# Shaping a helical minibinder for an Enterococcus DUF1697 protein

The target was a DUF1697 domain-containing protein from Enterococcus. Its binding site was a mostly helical surface, built from two stretches of the chain, where hydrophobic side chains lay among acidic residues and lysines.

Target sequence: MRYLALFRGINVGGRNIVKMKELKELFLELGFSDVRSYIQSGNLLFSSDQAISEFSETVTAAFTERFGFSVPIIYRTKDELFSLIENLPFTAEEILEAEMEETNVEHLYVYFSSSEMVPQELSEIGERAIVKSKDIYYLTDRSIRFSKLTPKLNKLTDELTARNWKTVIKLAALLKE

Starting sequence of the 67-residue binder: LVAEGEASLDRQDARNQGLIGLVKDPSVDPDERERAQTELTAGRRNYHDGQIAFAKMLRALDEADRQ

A model of the two together, with the target as the first chain:
Amino acid sequence: MRYLALFRGINVGGRNIVKMKELKELFLELGFSDVRSYIQSGNLLFSSDQAISEFSETVTAAFTERFGFSVPIIYRTKDELFSLIENLPFTAEEILEAEMEETNVEHLYVYFSSSEMVPQELSEIGERAIVKSKDIYYLTDRSIRFSKLTPKLNKLTDELTARNWKTVIKLAALLKE
Amino acid sequence: LVAEGEASLDRQDARNQGLIGLVKDPSVDPDERERAQTELTAGRRNYHDGQIAFAKMLRALDEADRQ
């Protein structure tokens, strides 16, 4: 089975430094195959015959021993990521409207969770979030760093990590390879 | 097909970035800026639709490989 692991908060602001080569080596040592990384933000692709529940604690423990700190790790299967993209709830018109305000920022994101959340929609002026299962689709007309919704989204579950939509599409392509 | 699909998306994205440059440049002729804005709107739509179509193609290729 092909998996995506999303690490939260590595290589950010000179903190939680992880060399991608070492992270790939750790996964190979744990018996995973076809290990590949994408950019420094902690996107790792790998293959295993085990379910997430069978390896997640071992990965967390090995990561902590190797790097001296722990971070949340969120997993998706290849099929889950394909379905996530196909189920995008925003229309092209809605996305275009958000993109009119600023040109140098990303406007569409997915927040990933390990836990199911109550289906719901949240909004602030210029921001919308749609919660579906373990995923939050987030659309903003400005930089995500100024989000009034993100603090509210973080209250829905214990751990979230965000990726912009271009990264999500690229990860799907890499998972197919 | 995967490489071709990615290349097509990349070309549209690069074109959209060039059009943003024209739209934002106050020294560009107003009629040219208006045409660039119209093309940018269409190009962004094509890009968003193209990303969804690309993901559907990835799933279809994956299902075919499992046969």
């Amino acid at each position: 089975m092909r998996y995506l692991a999303l690490f939260r908060g590595i290589n950010v602001g000179g903190r939680n430094i992880v060399k991608m080569k070492e992270l790939k080596e750790l996964f190979l040592e744990l018996g995973f195959s076809d290990v590949r990384s994408y950019i420094q933000s902690g996107n790792l692709l790998f293959s295993s015959d085990q379910a997430i529940s069978e390896f997640s604690e071992t990965v967390t423990a090995a990561f902590t021993e190797r790097f001296g700190f722990s971070v949340p790790i969120i997993y998706r299967t290849k099929d889950e990521l394909f379905s996530l993209i196909e189920n995008l709830p925003f229309t092209a018109e809605e996305i275009l409207e958000a993109e009119m305000e600023e040109t140098n920022v990303e406007h569409l994101y997915v927040y990933f969770s390990s836990s199911e959340m109550v289906p719901q929609e949240l909004s602030e002026i210029g921001e919308r979030a749609i919660v579906k299962s373990k995923d939050i689709y987030y659309l903003t007309d400005r930089s995500i760093r100024f989000s009034k919704l993100t603090p509210k989204l973080n209250k829905l579950t214990d751990e979230l990590t965000a990726r912009n939509w271009k990264t999500v599409i690229k990860l799907a392509a890499l998972l197919k390879e | 097909l995967v490489a071709e699909g990615e290349a097509s998306l990349d070309r549209q994205d690069a074109r959209n970035q060039g059009l943003i440059g024209l739209v934002k440049d106050p020294s560009v002729d107003p009629d040219e800026r208006e045409r660039a804005q119209t093309e940018l709107t269409a190009g962004r739509r094509n890009y968003h639709d193209g990303q969804i179509a690309f993901a559907k193609m990835l799933r279809a290729l994956d299902e075919a490989d499992r046969q």

All structures and effects on binding described here were computed, not measured in an experiment. Each variant was made from the template, meaning the best design so far, and its swaps were discarded unless it became the new template.

## The middle and end of helix 2

The first variant combined F to L at position 54 with R to M at position 59, and predicted affinity fell sharply. The binder's F54 had rested against target I169 and A173, whereas leucine only grazed I169. Methionine stayed against target F82 and E86, but lacked arginine's salt bridge to E86 and hydrogen bond to S83. Either loss could have been responsible.

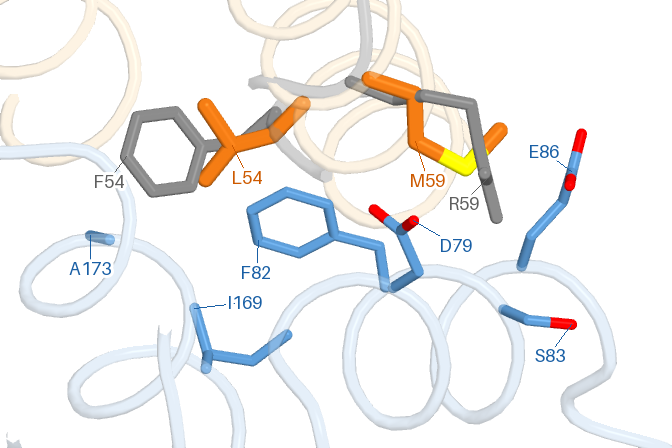
F to L at position 54 and R to M at position 59, with old side chains gray, new ones orange, and target D79, F82, S83, E86, I169 and A173 blue. Only one of the repeated predictions is pictured each time, with dashes for its possible hydrogen bonds; the description keeps to bonds found in a majority of the models.

Swapping A to I at position 55 was predicted to be neutral. Alanine had touched target I85, and the larger isoleucine also reached F82 and I169. However, binder I52 lost target L88 and binder L58 lost target A172, so gains and losses in packing may have cancelled.

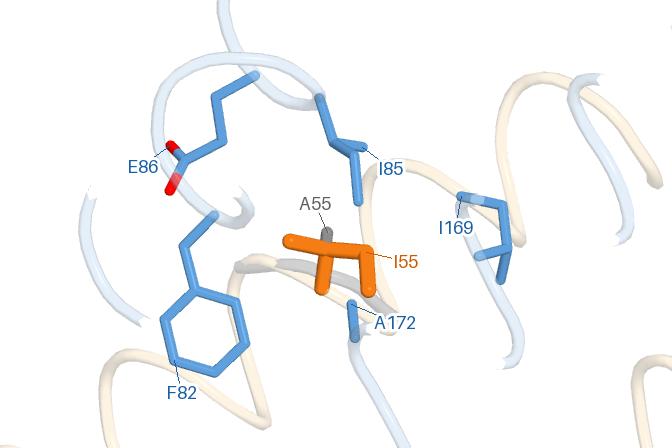
A to I at position 55, among target F82, I85 and I169.

Pairing L to M at position 58 with R to E at position 66 was computed to be unfavorable. Methionine met the same target residues as leucine: F82, A172, A173 and K176. Glutamate gave up arginine's salt bridge to target D79 and found no steady partner. That was a plausible cost, though neither swap was tried alone.

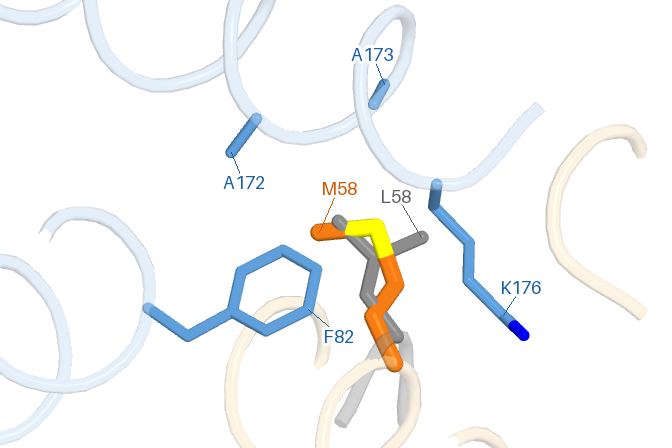
L to M at position 58, beside target F82, A172, A173 and K176.

## Around the target's W165 and L88

With I to A at position 20 and Q to D at position 51, predicted affinity dropped steeply. The contacts offered little explanation: alanine still touched target T103, and aspartate kept the hydrogen bond to target W165 and the contact with I169. Partly burying a charge may have been costly, but the smaller side chain at position 20 could also have mattered.

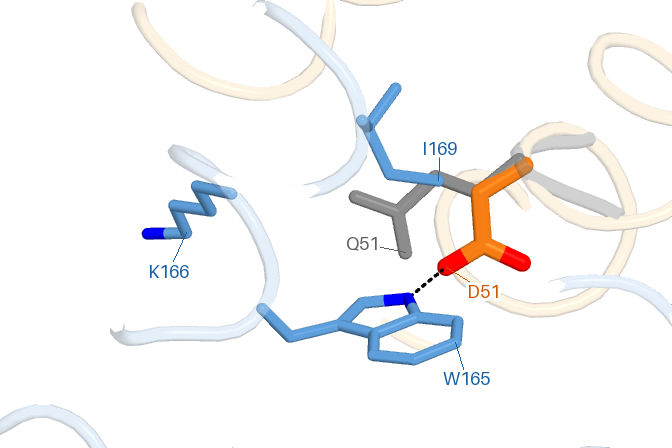
Q to D at position 51, near target W165, K166 and I169.

Changing H to R at position 48 raised predicted affinity, and this variant became the template. Histidine had touched target I95 and hydrogen-bonded to E99. Arginine instead lay against target L88, T91 and A92 and hydrogen-bonded to the loop backbone at L88 and F90. Its long reach and multiple hydrogen-bond donors probably suited the loop's carbonyl oxygens. On the binder's first helix, I20 moved from target T103 to L96 and M100, and binder V23 also met M100.

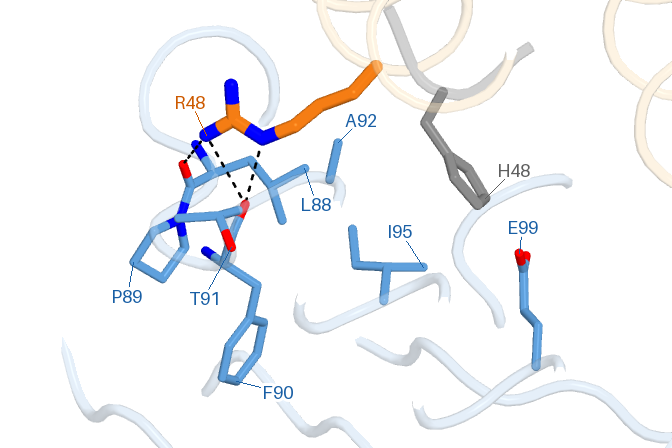
H to R at position 48, with target L88 through A92, I95 and E99.

On this template, Q to F at position 51 left predicted affinity about where it was. The ring traded glutamine's hydrogen bond to target W165 for packing against W165 and L88, and kept I169, while binder R48 stopped packing against target L88. The spot apparently accepted either an uncharged polar group or an aromatic one.

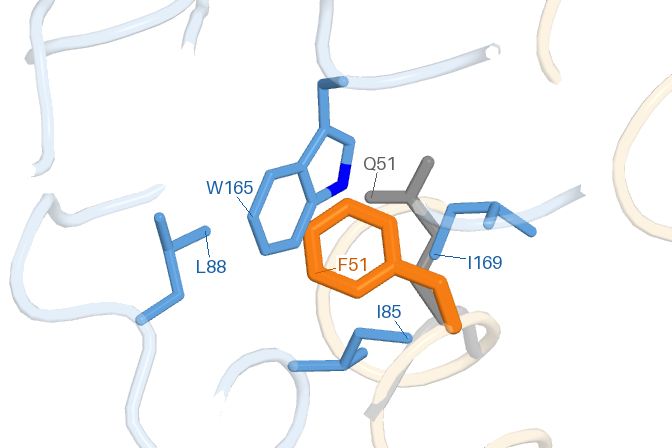
Q to F at position 51, among target I85, L88, W165 and I169.

## The start of helix 1

The swap of E to L at position 6 was expected to hurt binding. Leucine retained the contact with target A173 and removed a negative charge near target E177, but could not replace the salt bridge to K170. That bridge seemed to be worth more than relief from the repulsion.

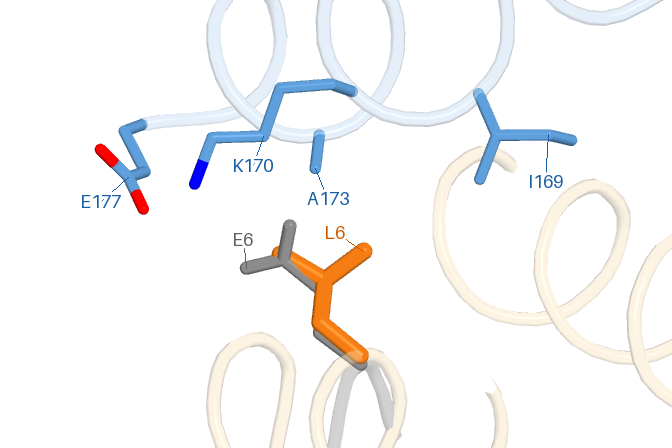
E to L at position 6, near target K170, A173 and E177.

## The patch around the target's L96

Replacing T to R at position 41 was predicted to be deleterious. Both side chains merely brushed target L96, so the contacts did not explain the result.

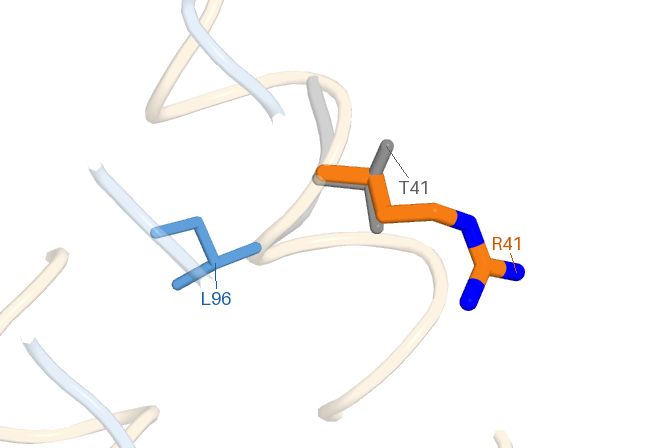
T to R at position 41, beside target L96.

Together, Q to K at position 37 and R to M at position 44 were computed to be favorable, and both entered the template. Glutamine had grazed target L96, while lysine made no lasting contact. Binder R44 had lain along target A92, I95, L96 and E99, forming a salt bridge with E99. Methionine kept only I95 and L96, and binder Q17 picked up a hydrogen bond to target E99. An uncharged side chain may have suited those two hydrophobic residues better, although the gain belonged to the pair of swaps.

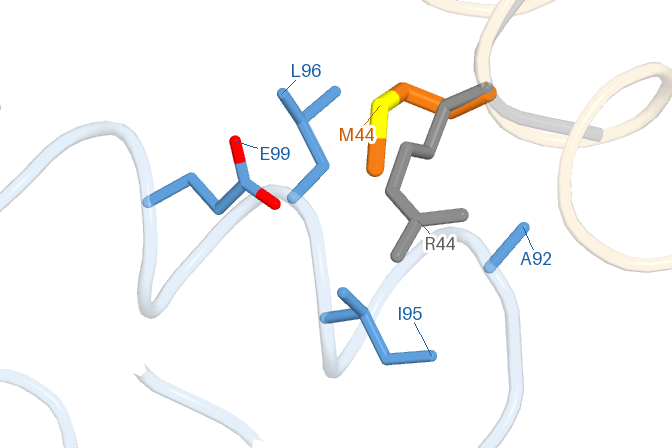
R to M at position 44, with target A92, I95, L96 and E99.

## The central face of helix 2 and its periphery

The next variant carried F to L at position 54 and R to L at position 59, and was predicted to be strongly deleterious. The complex could not be modelled with confidence, leaving the new contacts unknown. In the template, binder F54 had covered target I169 and A173, while binder R59 had formed salt bridges with target D79 and E86, hydrogen-bonded to S83 and touched F82. A leucine side chain could supply none of those polar bonds.

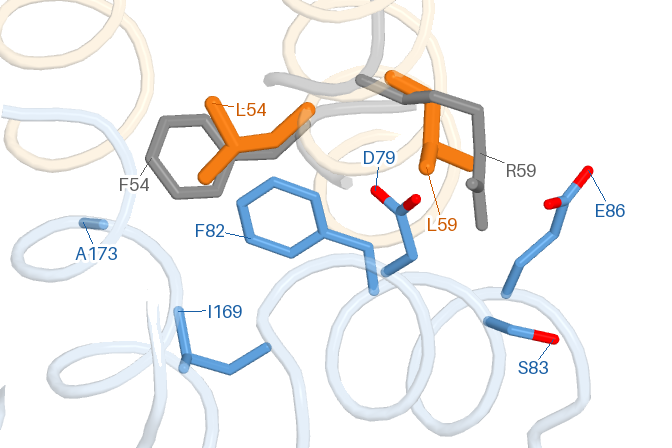
F to L at position 54 and R to L at position 59, with target D79, F82, S83, E86, I169 and A173.

Made alone, F to E at position 54 caused a large fall in predicted affinity. Glutamate formed a salt bridge with target K176 but abandoned I169 and A173, and binder V2 and E6 also lost target A173. A new charge pair was apparently a poor substitute for a ring covering this nonpolar patch.

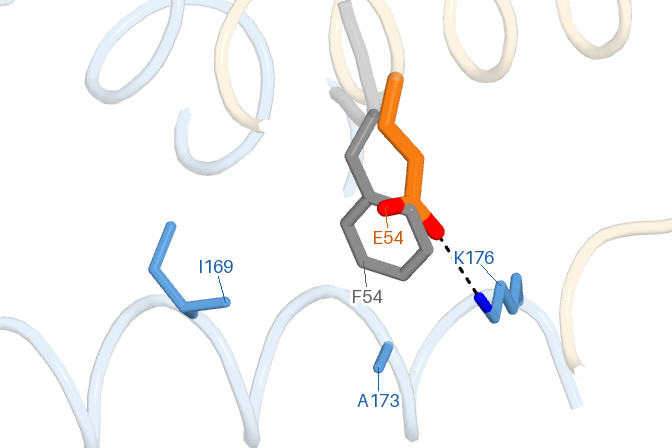
F to E at position 54, near target I169, A173 and K176.

Combining K to R at position 56 with L to I at position 61 was computed to make little difference. Both swaps conserved the chemistry, and the side chains still leaned on target E86 and K176, respectively.

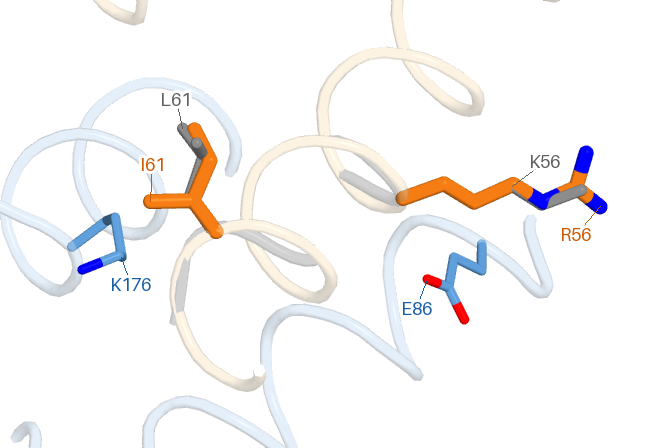
K to R at position 56 and L to I at position 61, with target E86 and K176.

Over on helix 1, G to A at position 21 was predicted to be neutral. Alanine generally favors a helix more than glycine does, but neither residue made steady contact with the target.

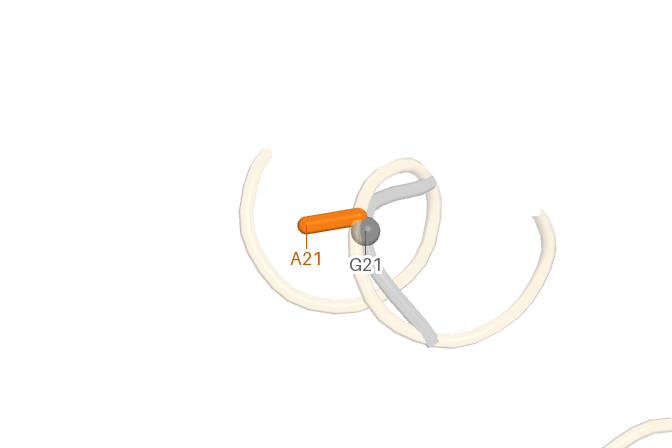
G to A at position 21, with no target residue close enough to draw.

The combination of I to V at position 52 and R to F at position 59 was expected to hurt binding badly. Isoleucine had packed against target E86, whereas the shorter valine only skimmed I85 and E86. Phenylalanine lay against target D79, F82 and S83 without arginine's salt bridges or hydrogen bond. Leaving the acidic patch without that positive partner probably contributed.

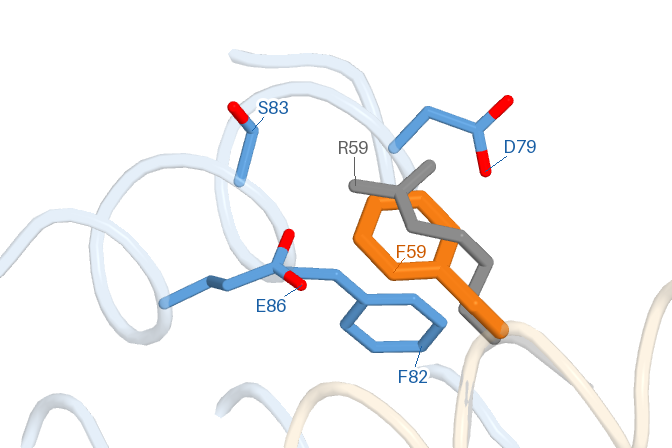
R to F at position 59, among target D79, F82, S83 and E86.

On its own, K to R at position 56 left predicted affinity essentially unchanged. Either basic side chain rested on target E86, and arginine added no new bond.

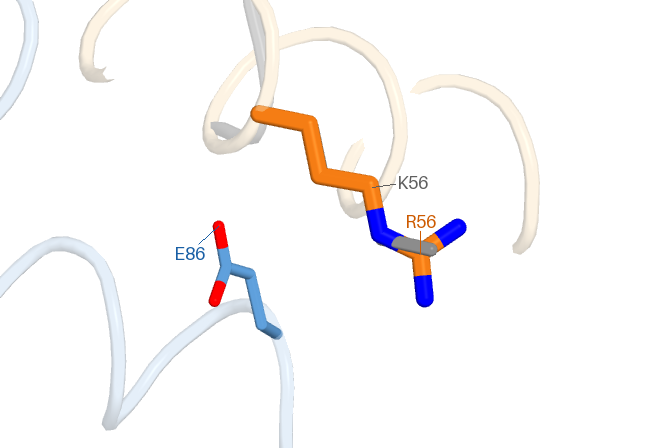
K to R at position 56, beside target E86.

Swapping L to A at position 61 alongside D to R at position 62 was computed to be unfavorable. Alanine scarcely reached target K176, which leucine had packed against. The charge reversal exchanged a salt bridge to target K78 for one to D79, put like charges together at K78, and gave up contact with K176. Thinner packing, the altered charge pairing or both could have been to blame.

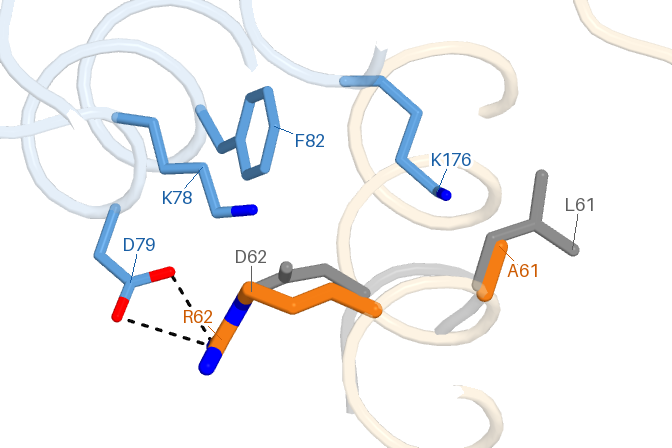
L to A at position 61 and D to R at position 62, with target K78, D79, F82 and K176.

## Beside the target's E99

Changing M to F at position 44 was expected neither to help nor to hurt. The ring kept methionine's contacts with target I95 and L96 and added E99, suggesting that this patch accepted more than one hydrophobic shape.

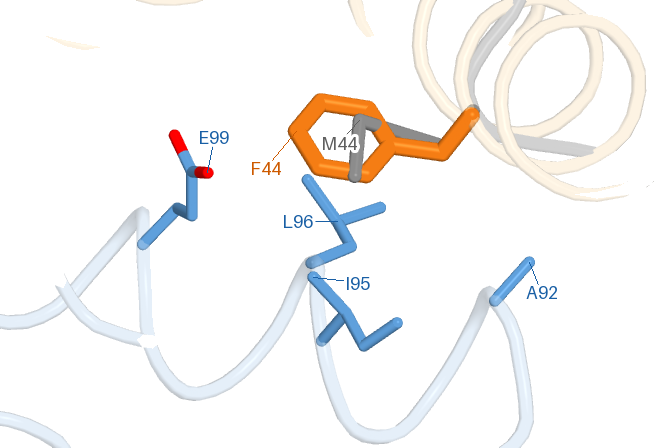
M to F at position 44, with target A92, I95, L96 and E99.

With L to M at position 9 and Q to M at position 17, predicted affinity held roughly steady. Binder M9 settled against target I169, which leucine had only brushed, while binder M17 lost glutamine's hydrogen bond to target E99. The two effects may have offset each other.

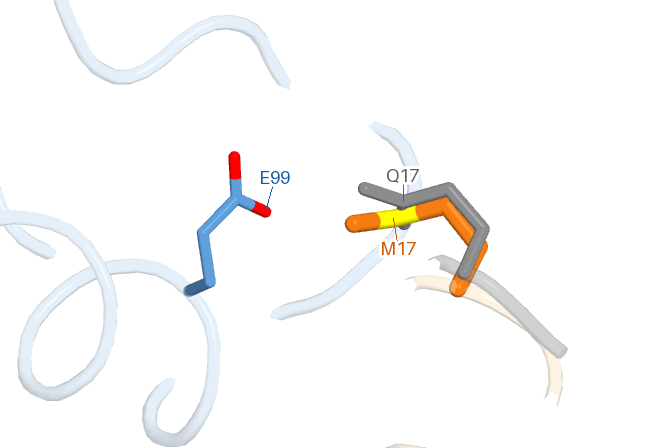
Q to M at position 17, beside target E99.

## The whole interface

The best design carried H to R at position 48, Q to K at position 37 and R to M at position 44. Its predicted affinity was far above that of the starting design, and its interface was modelled with confidence.

Final sequence: LVAEGEASLDRQDARNQGLIGLVKDPSVDPDERERAKTELTAGMRNYRDGQIAFAKMLRALDEADRQ

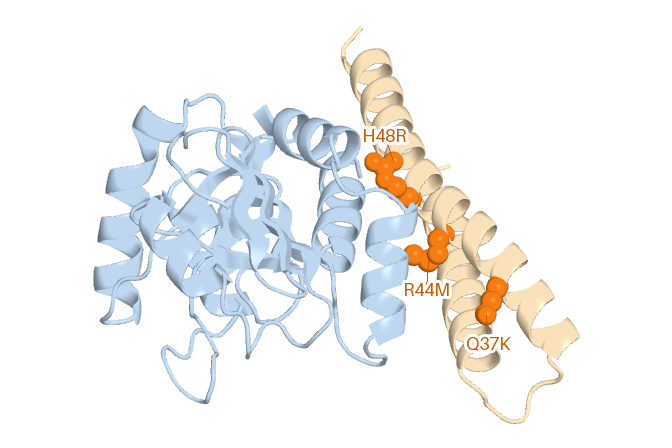
The final complex, with the target pale blue, the binder pale orange, and side chains that differ from the start as orange spheres.

The predictions favored an interface carried mainly by the binder's second helix: arginine at 48 to reach the target backbone at L88 and F90, methionine or phenylalanine at 44 against target I95 and L96, and phenylalanine at 54 over target I169 and A173. Binder position 51 accepted glutamine or phenylalanine beside target W165, and positions 55 and 56 tolerated isoleucine and arginine, respectively.

Around that center, they favored matched charges: binder E6 with target K170, binder R59 with target D79 and E86, and binder D62 with target K78. The case for the last two rested on paired swaps, as did the case against aspartate at 51. The changes to avoid, by these predictions, were putting a charge in place of the ring at 54 and giving up the salt bridges at 6 or, less certainly, 59 for hydrophobic side chains.